Biochemist: The target is a DegV family EDD domain protein from Paenibacillaceae: MIVPLISQIEVEFIIDTLEYLHKGGRCSSVQHFIGSLLKIRPIVKVIDGAMISTDKVRGKREKALLQLLDNALAQKDIMDTEFLFVTHSLASEEAAYVKQQIEQQTKVNHVHITEAGCVISSHCGPLTVGIVFAKK

The starting minibinder is: SSSFDAFIQSGGAAFIVALALSLFKVFKDFEKKKKDDEEDERRLRKMKAILKAVLKIASKYNPEFKELLKEVD

Folding the sequences together gives this model.
Amino acid sequence: MIVPLISQIEVEFIIDTLEYLHKGGRCSSVQHFIGSLLKIRPIVKVIDGAMISTDKVRGKREKALLQLLDNALAQKDIMDTEFLFVTHSLASEEAAYVKQQIEQQTKVNHVHITEAGCVISSHCGPLTVGIVFAKK
Amino acid sequence: SSSFDAFIQSGGAAFIVALALSLFKVFKDFEKKKKDDEEDERRLRKMKAILKAVLKIASKYNPEFKELLKEVD
Repeated sequence: MIVPLISQIEVEFIIDTLEYLHKGGRCSSVQHFIGSLLKIRPIVKVIDGAMISTDKVRGKREKALLQLLDNALAQKDIMDTEFLFVTHSLASEEAAYVKQQIEQQTKVNHVHITEAGCVISSHCGPLTVGIVFAKK
Repeated sequence: SSSFDAFIQSGGAAFIVALALSLFKVFKDFEKKKKDDEEDERRLRKMKAILKAVLKIASKYNPEFKELLKEVD
């Protein structure tokens, strides 16, 4: 019997620096730092339970989305084929595009879109897209 | 840089919390609708394992998720 451990789950997502500032993040260390990150969209991966920025994409939001998608597609041979989740905050068109591409290019049976922003009524998460799946 | 790392942890914590809640909803909807056959039982076990892993990550940033983890069992 095999149950996925934290190290057997892939979680990767984009943080949109401009949207985070717009939502009013009030941490003083974050405000001091954000001025130096304009035009950068970090891609974050969970590695051994820790969140690590593995890429920093400059330019348009679409470029970061394509990089996130390419990262997932590069792992298509180790993806579990049962479930993949595309989670987003206020980015339904981008999530739909990612779902379509994964359905066309992998053997995953169920690609689910979930909306994180609608689940947390008292908090505004960053406007972002993430991909979650289990590894074989 | 430590400032960049702090930004990643803050934004990432928000995403993980939101992800955990959205997956919990999907899990509960599936659990309610599943049929009593071997395929749906396998799907439920796999979905539960993914949710538990995400909840364990989320609990590092918000202890309230330890209570949600108990409810998944």

Every structure and outcome here is computed rather than measured.

The first trial is I16M/I57V. Binder Ile16 grazes target Val11, Val46 and Met51, while Ile57 rests against target Ile6 and Val46. Does binding survive intact?

Structural biologist: Yes, predicted binding is about the same, so the starting design remains the reference that changes build on. Met16 settles against target Val46 while the shorter Val57 only brushes it, so gain and loss may cancel.

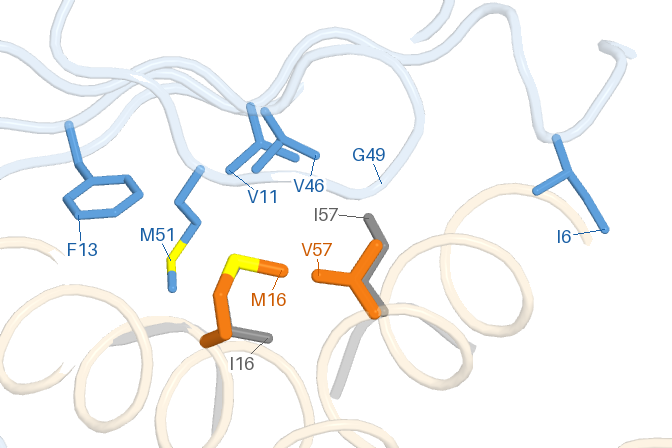
I16M/I57V near target Ile6, Val46 and Met51, with old side chains gray, new ones orange and target residues blue. The close-ups each come from a single predicted structure, whose polar contacts are dashed; only those that persist from model to model count as bonds in the text.

Biochemist: Binder Phe4 contacts target Phe33, Leu37, Pro42, Ser53 and Lys56. Ala13 skims target Met51, Leu23 meets target Phe85, and Lys46 forms a salt bridge with target Asp80. How do you rate F4V/A13L/L23N/K46R?

Structural biologist: Very harmful, most likely. The prediction cannot place this binder reliably, so there are no new contacts to explain the loss.

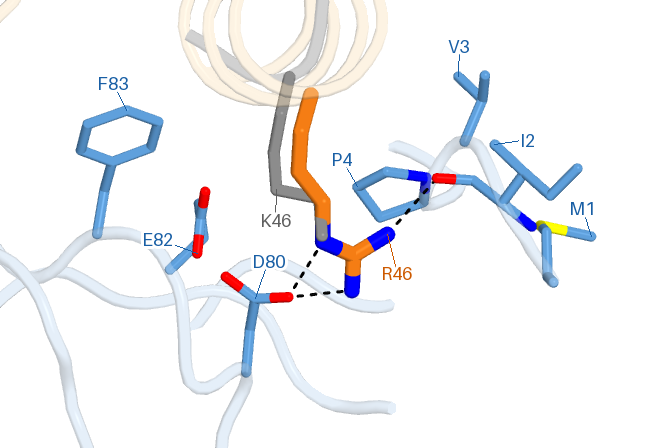
K46R with target Asp80, Glu82 and Phe83.

Biochemist: Does F4Y/F15Q/K46R/I57L leave binding intact? The new position here, binder Phe15, lies against target Phe13, Thr87, Thr128 and Gly130.

Structural biologist: No, it severely impairs predicted binding. Tyr4 hydrogen-bonds to target Ser53, Arg46 keeps the salt bridge, and Leu57 still meets target Val46. Gln15 hydrogen-bonds to target Thr87 but loses Phe13 and Gly130. An amide may be a poor substitute for the ring, though no change is isolated.

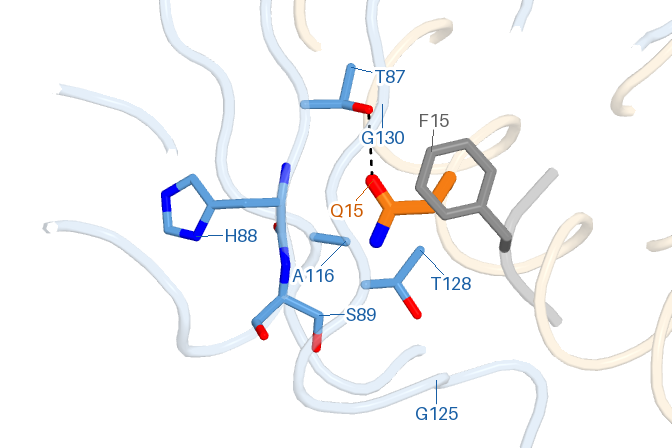
F15Q with target Thr87, Thr128 and Gly130.

Biochemist: Binder Ser3 only brushes target Phe33. Does S3F/F15Q strengthen or weaken the complex?

Structural biologist: It weakens the modelled complex greatly. Phe3 gains contact with target Phe33, and Gln15 hydrogen-bonds to target Thr128, but the broad packing of binder Phe15 is gone. With F15Q shared by two large losses, it becomes the main suspect.

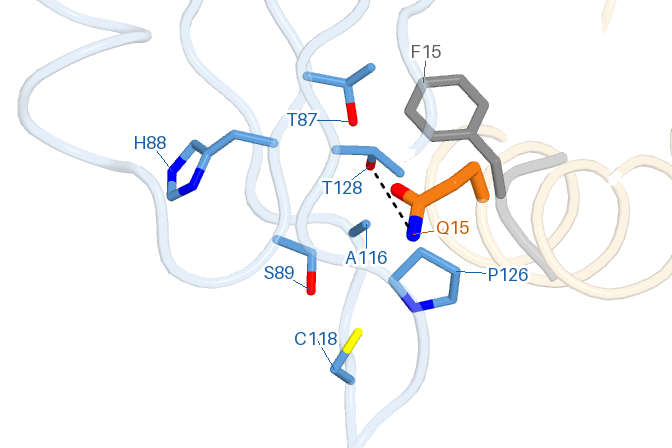
F15Q with target Thr87, Ala116 and Thr128.

Biochemist: Binder Leu23 and Met47 lean on target Phe85 and Phe83, respectively. What happens if we go with L23I/M47V?

Structural biologist: Nothing really; predicted binding is roughly unchanged, and the reference stays. Both replacements keep their partners, suggesting that these aromatic rings accept several hydrophobic shapes.

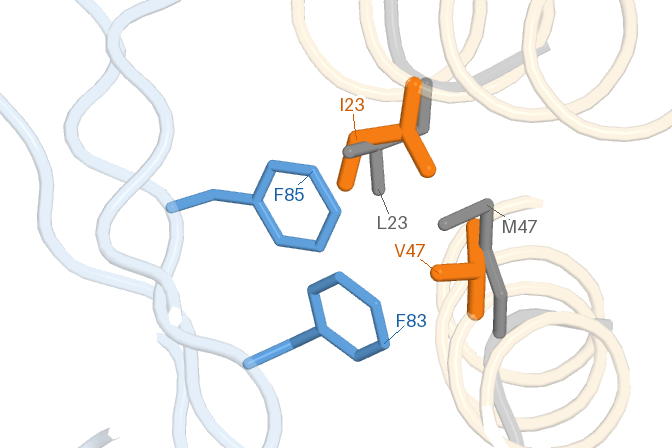
L23I/M47V with target Phe83 and Phe85.

Biochemist: Binder Phe4 has its broad patch around target Leu37, whereas Gly11 hardly reaches target Ile15 and Tyr20. Your verdict on F4L/G11V: tighter, looser or the same?

Structural biologist: Tighter, by prediction, and this becomes the reference. Leu4 retains only target Lys56, but Val11 nestles against target Ile15, Tyr20 and Cys124. Filling the space beside glycine with a hydrophobic side chain plausibly outweighs the lost ring.

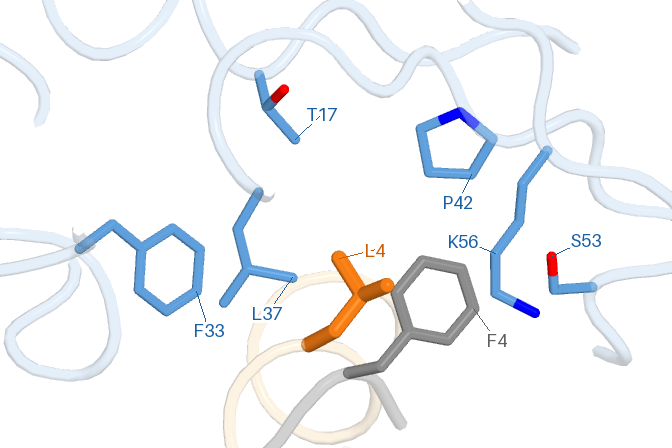
F4L with target Phe33, Leu37 and Lys56.

Biochemist: Does binding survive F15Y/R45H/I50V/Y61V intact? Binder Phe15 now also meets target Ala116. Arg45 grazes target Ile2, Ile50 contacts target Ile9, Phe85 and Ala134, and Tyr61 rests on target Met51.

Structural biologist: No, it is predicted to weaken sharply. Tyr15 hydrogen-bonds to target Thr87 but loses Ala116 and Gly130. Val50 loses target Ala134, Val61 hardly reaches target Met51, and His45 has no stable partner. Thinner packing at several sites may be responsible.

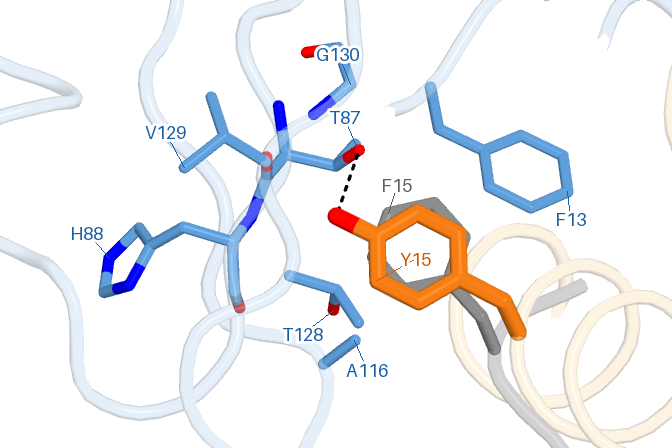
F15Y with target Phe13, Thr87 and Thr128.

Biochemist: Binder Ser22 hydrogen-bonds to target Thr114, and Tyr61 lies on target Met51. Rate S22G/Y61W.

Structural biologist: Harmful, the prediction suggests. Trp61 keeps its partner, but Gly22 loses the hydrogen bond. That loss, or glycine's tendency to destabilize helices, could explain it.

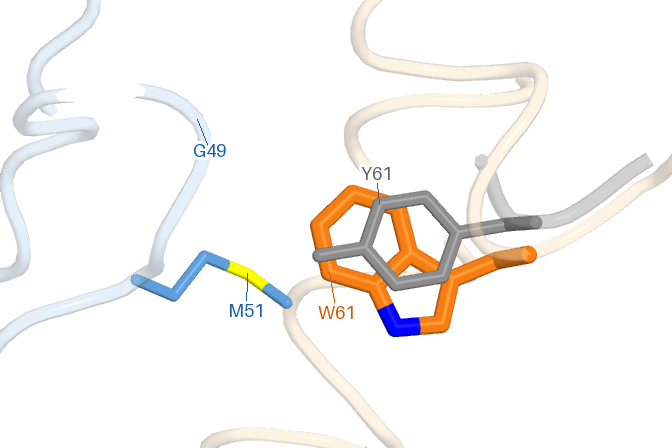
Y61W with target Gly49 and Met51.

Biochemist: Does A14R/I16M/A18Q/V26A leave binding intact? Binder Ala18 sits against target Ala116. Ala14 skims target Cys124, Ile16 the patch around target Val11, and Val26 target Phe85 and Thr114.

Structural biologist: Yes, essentially untouched in the prediction, so the reference stands. Gln18 hydrogen-bonds to the backbone of target Gly117 and Met16 engages target Val11, while Arg14 and Ala26 stay peripheral. Binder Arg43 loses its salt bridge to target Glu82, perhaps offsetting the gains.

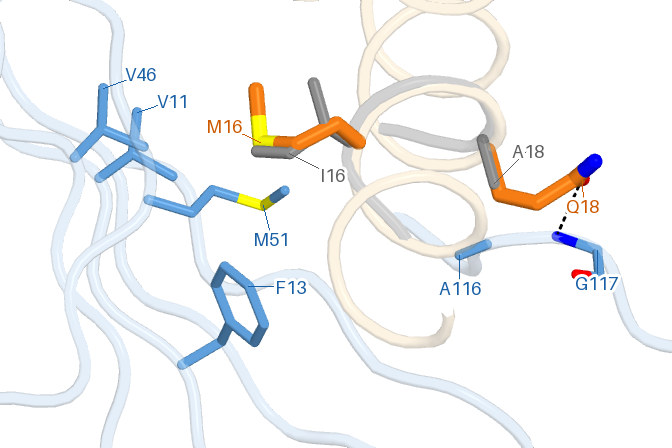
I16M/A18Q with target Val11, Ala116 and Gly117.

Biochemist: Binder Leu4 touches target Lys56, and Phe15 spans the strands bearing target Phe13, Thr87 and Thr128. What happens with L4T/F15T?

Structural biologist: Predicted binding gets much weaker. Thr4 makes only glancing contact, and Thr15 keeps just target Phe13. Threonine is probably too small and polar to cover that surface.

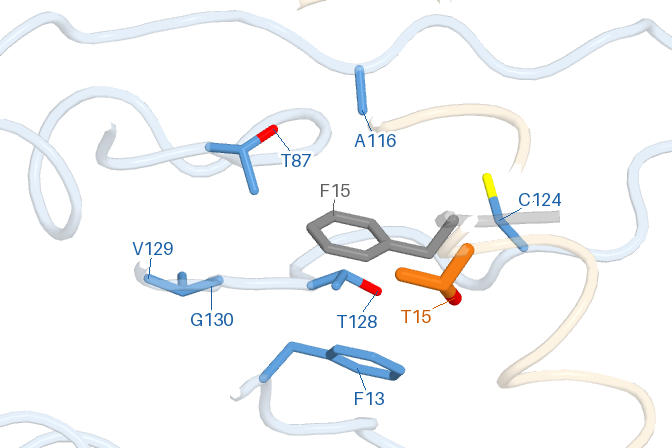
F15T with target Phe13, Thr87 and Thr128.

Biochemist: Binder Phe7 contacts target Ile15, Thr17, Tyr20, Val30 and Phe33, and Lys60 hydrogen-bonds to the backbone of target Gly49. Is F7L/K60L tighter, looser or the same?

Structural biologist: About the same, as modelled, and it is not carried forward. Leu7 keeps target Thr17 and Val30, while Leu60 touches target Gly49 without the hydrogen bond. Neither that ring nor that bond seems essential.

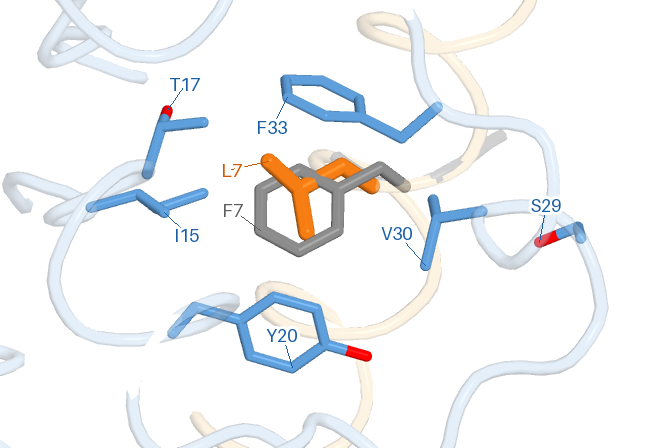
F7L with target Thr17, Tyr20 and Val30.

Biochemist: Does binding survive F7Y/R45Q/M47L/I50S intact? Besides Phe7, this changes binder Arg45 near target Ile2, Met47 on target Phe83, and Ile50 among target Ile9, Phe85 and Ala134.

Structural biologist: No, computed binding weakens greatly. Tyr7 keeps only target Thr17 and Tyr20, Leu47 holds its partner, and Gln45 has none. Ser50 scarcely reaches target Ile9 and Ala134, so leaving that hydrophobic patch unfilled is one likely cost.

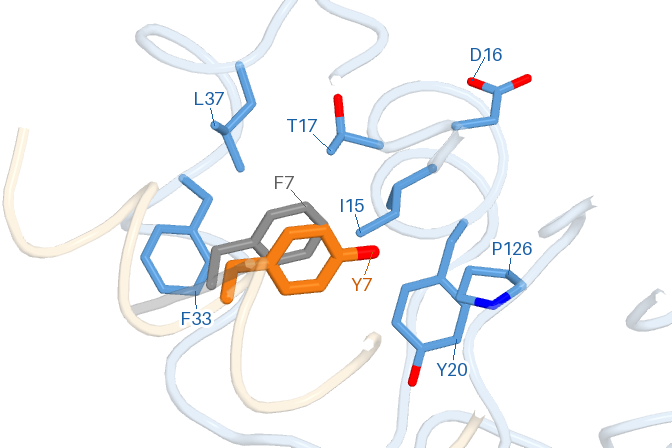
F7Y with target Ile15, Thr17 and Tyr20.

Biochemist: Does F15L/I57L leave binding intact? Binder Phe15 covers its patch around target Thr87, and Ile57 contacts target Val46.

Structural biologist: No, it badly impairs predicted binding. Leu57 keeps target Val46 and adds Gly49, whereas Leu15 holds target Phe13 and Thr128 but loses Thr87, Ala116 and Gly130. Hydrophobicity alone appears insufficient there; the flat ring probably matters.

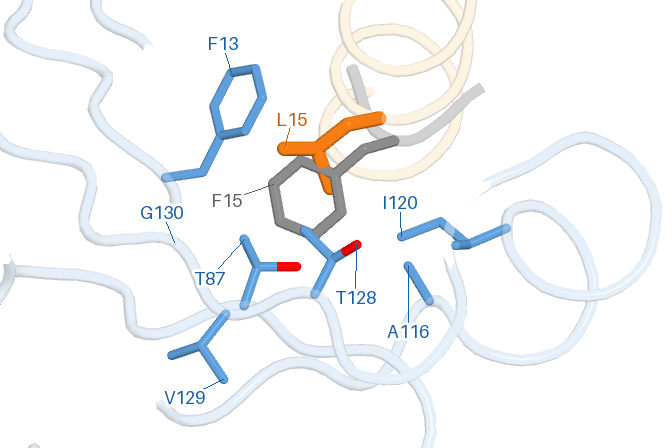
F15L with target Phe13, Ala116 and Thr128.

Biochemist: Binder Leu4 meets target Lys56, Ser22 bonds to target Thr114, and Ala13 and Tyr61 lie by target Met51. Does L4G/A13N/S22D/Y61L strengthen or weaken the complex?

Structural biologist: It is expected to weaken it greatly. Gly4 and Leu61 lose steady contact, Asn13 stays marginal, and Asp22 touches target Thr114 without the hydrogen bond. These losses may add up.

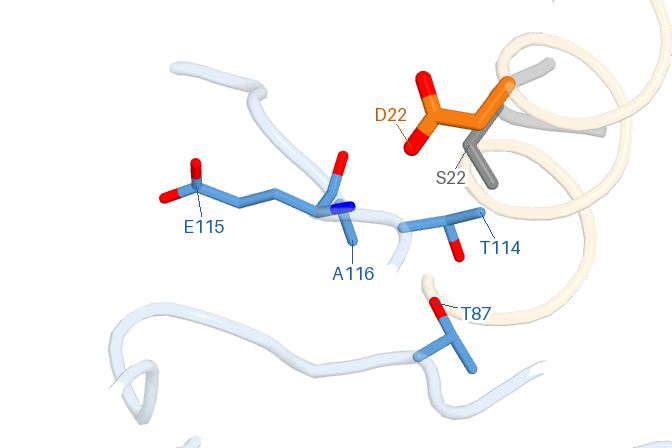
S22D with target Thr114 and Glu115.

Biochemist: What happens with A6L/F7L/A18L/K60N? Binder Ala6 grazes target Ser29, Phe7 covers the patch around target Tyr20, Ala18 meets target Ala116, and Lys60 bonds to target Gly49.

Structural biologist: Predicted binding gets weaker. Leu6 stays marginal, Leu7 keeps target Thr17 and Tyr20, Leu18 adds target Ile120, and Asn60 preserves the backbone bond. Since F7L is tolerated alongside K60L, the contacts offer no clear explanation.

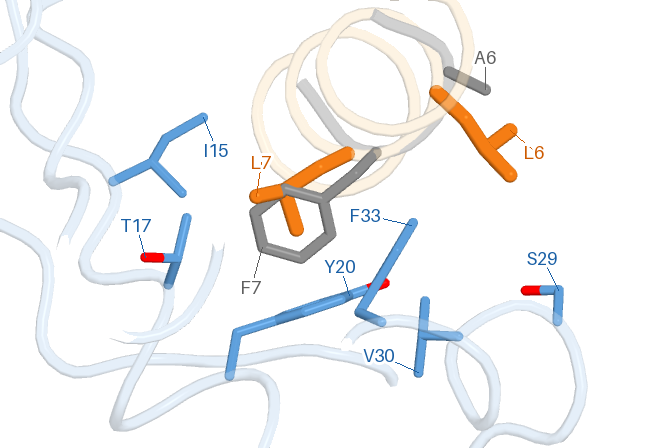
A6L/F7L with target Thr17, Tyr20 and Ser29.

Biochemist: Give a verdict on F7Y/Q9L/L23F/K60R. Binder Phe7 and Lys60 start as before, Gln9 hydrogen-bonds to the backbone of target Met51, and Leu23 rests on target Phe85.

Structural biologist: Much looser, by prediction. Phe23 adds target Val132, and Arg60 bonds to the backbone of target Asp48 and Gly49. But Tyr7 keeps only target Val30, Leu9 cannot make glutamine's hydrogen bond, and binder Ile50 loses target Phe85. Those losses may outweigh the additions.

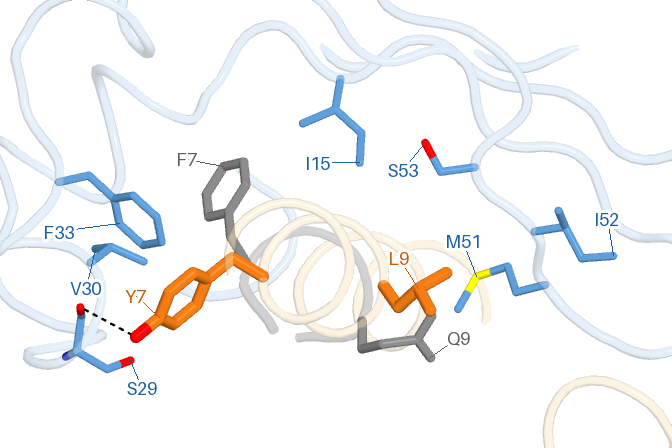
F7Y/Q9L with target Val30, Phe33 and Met51.

Biochemist: Does binding survive F7I/I16M/L23I/K56I intact? Binder Lys56 has no stable partner, while Phe7 lies by target Tyr20, Ile16 skims target Val11, and Leu23 meets target Phe85.

Structural biologist: Yes, and predicted binding improves, making this the reference. Ile7 contacts target Tyr20 and Val30, Met16 engages target Val11, and Ile23 keeps target Phe85. Ile56 now lies against target Leu5 and Ile6. That hydrophobic match is a plausible contributor, though no change can take sole credit.

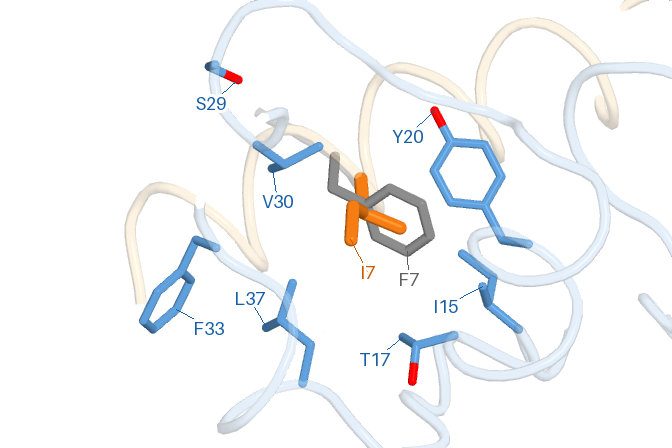
F7I with target Tyr20, Val30 and Phe33.

Biochemist: Which design comes out best overall?

Structural biologist: That last one, which carries F4L/F7I/G11V/I16M/L23I/K56I. It has a confidently modelled interface and is predicted to bind better than the start: SSSLDAIIQSVGAAFMVALALSIFKVFKDFEKKKKDDEEDERRLRKMKAILKAVLIIASKYNPEFKELLKEVD

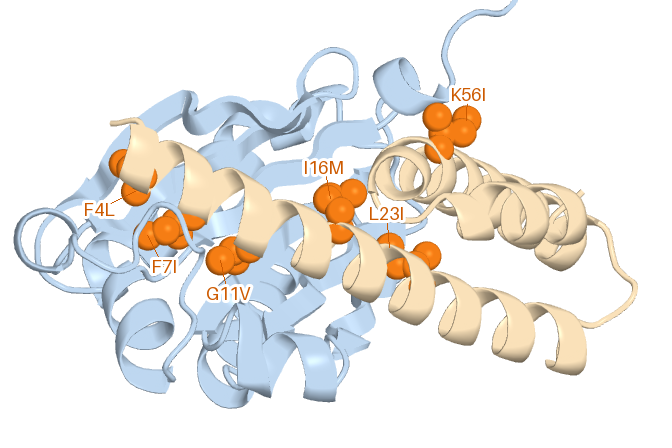
The final complex, with the target pale blue, the binder pale orange and side chains that differ from the start as orange spheres.

Biochemist: So what does this target want from a binder?

Structural biologist: The predictions favor broad hydrophobic packing from two helices. On the binder's first helix, they favor phenylalanine at 15, across target Phe13, Thr87 and Thr128, and valine at 11, against target Ile15 and Tyr20. Aliphatic side chains serve at binder positions 4, 7, 8, 19 and 23, while Gln9 and Ser22 supply hydrogen bonds to target Met51 and Thr114.

On the second helix, they favor isoleucine at 50, against target Phe85 and Ala134, and hydrophobic residues at 56 and 57, by target Leu5, Ile6 and Val46. Binder Tyr61 covers target Met51, and the positively charged Arg43 and Lys46 pair with target Glu82 and Asp80.

Above all, they argue against replacing binder Phe15: every design with glutamine, threonine, leucine or tyrosine there fares far worse. They also caution against tyrosine at 7, smaller residues at 50, and giving up the hydrogen bonds at 9 and 22, though each of these warnings rests on changes made in combination.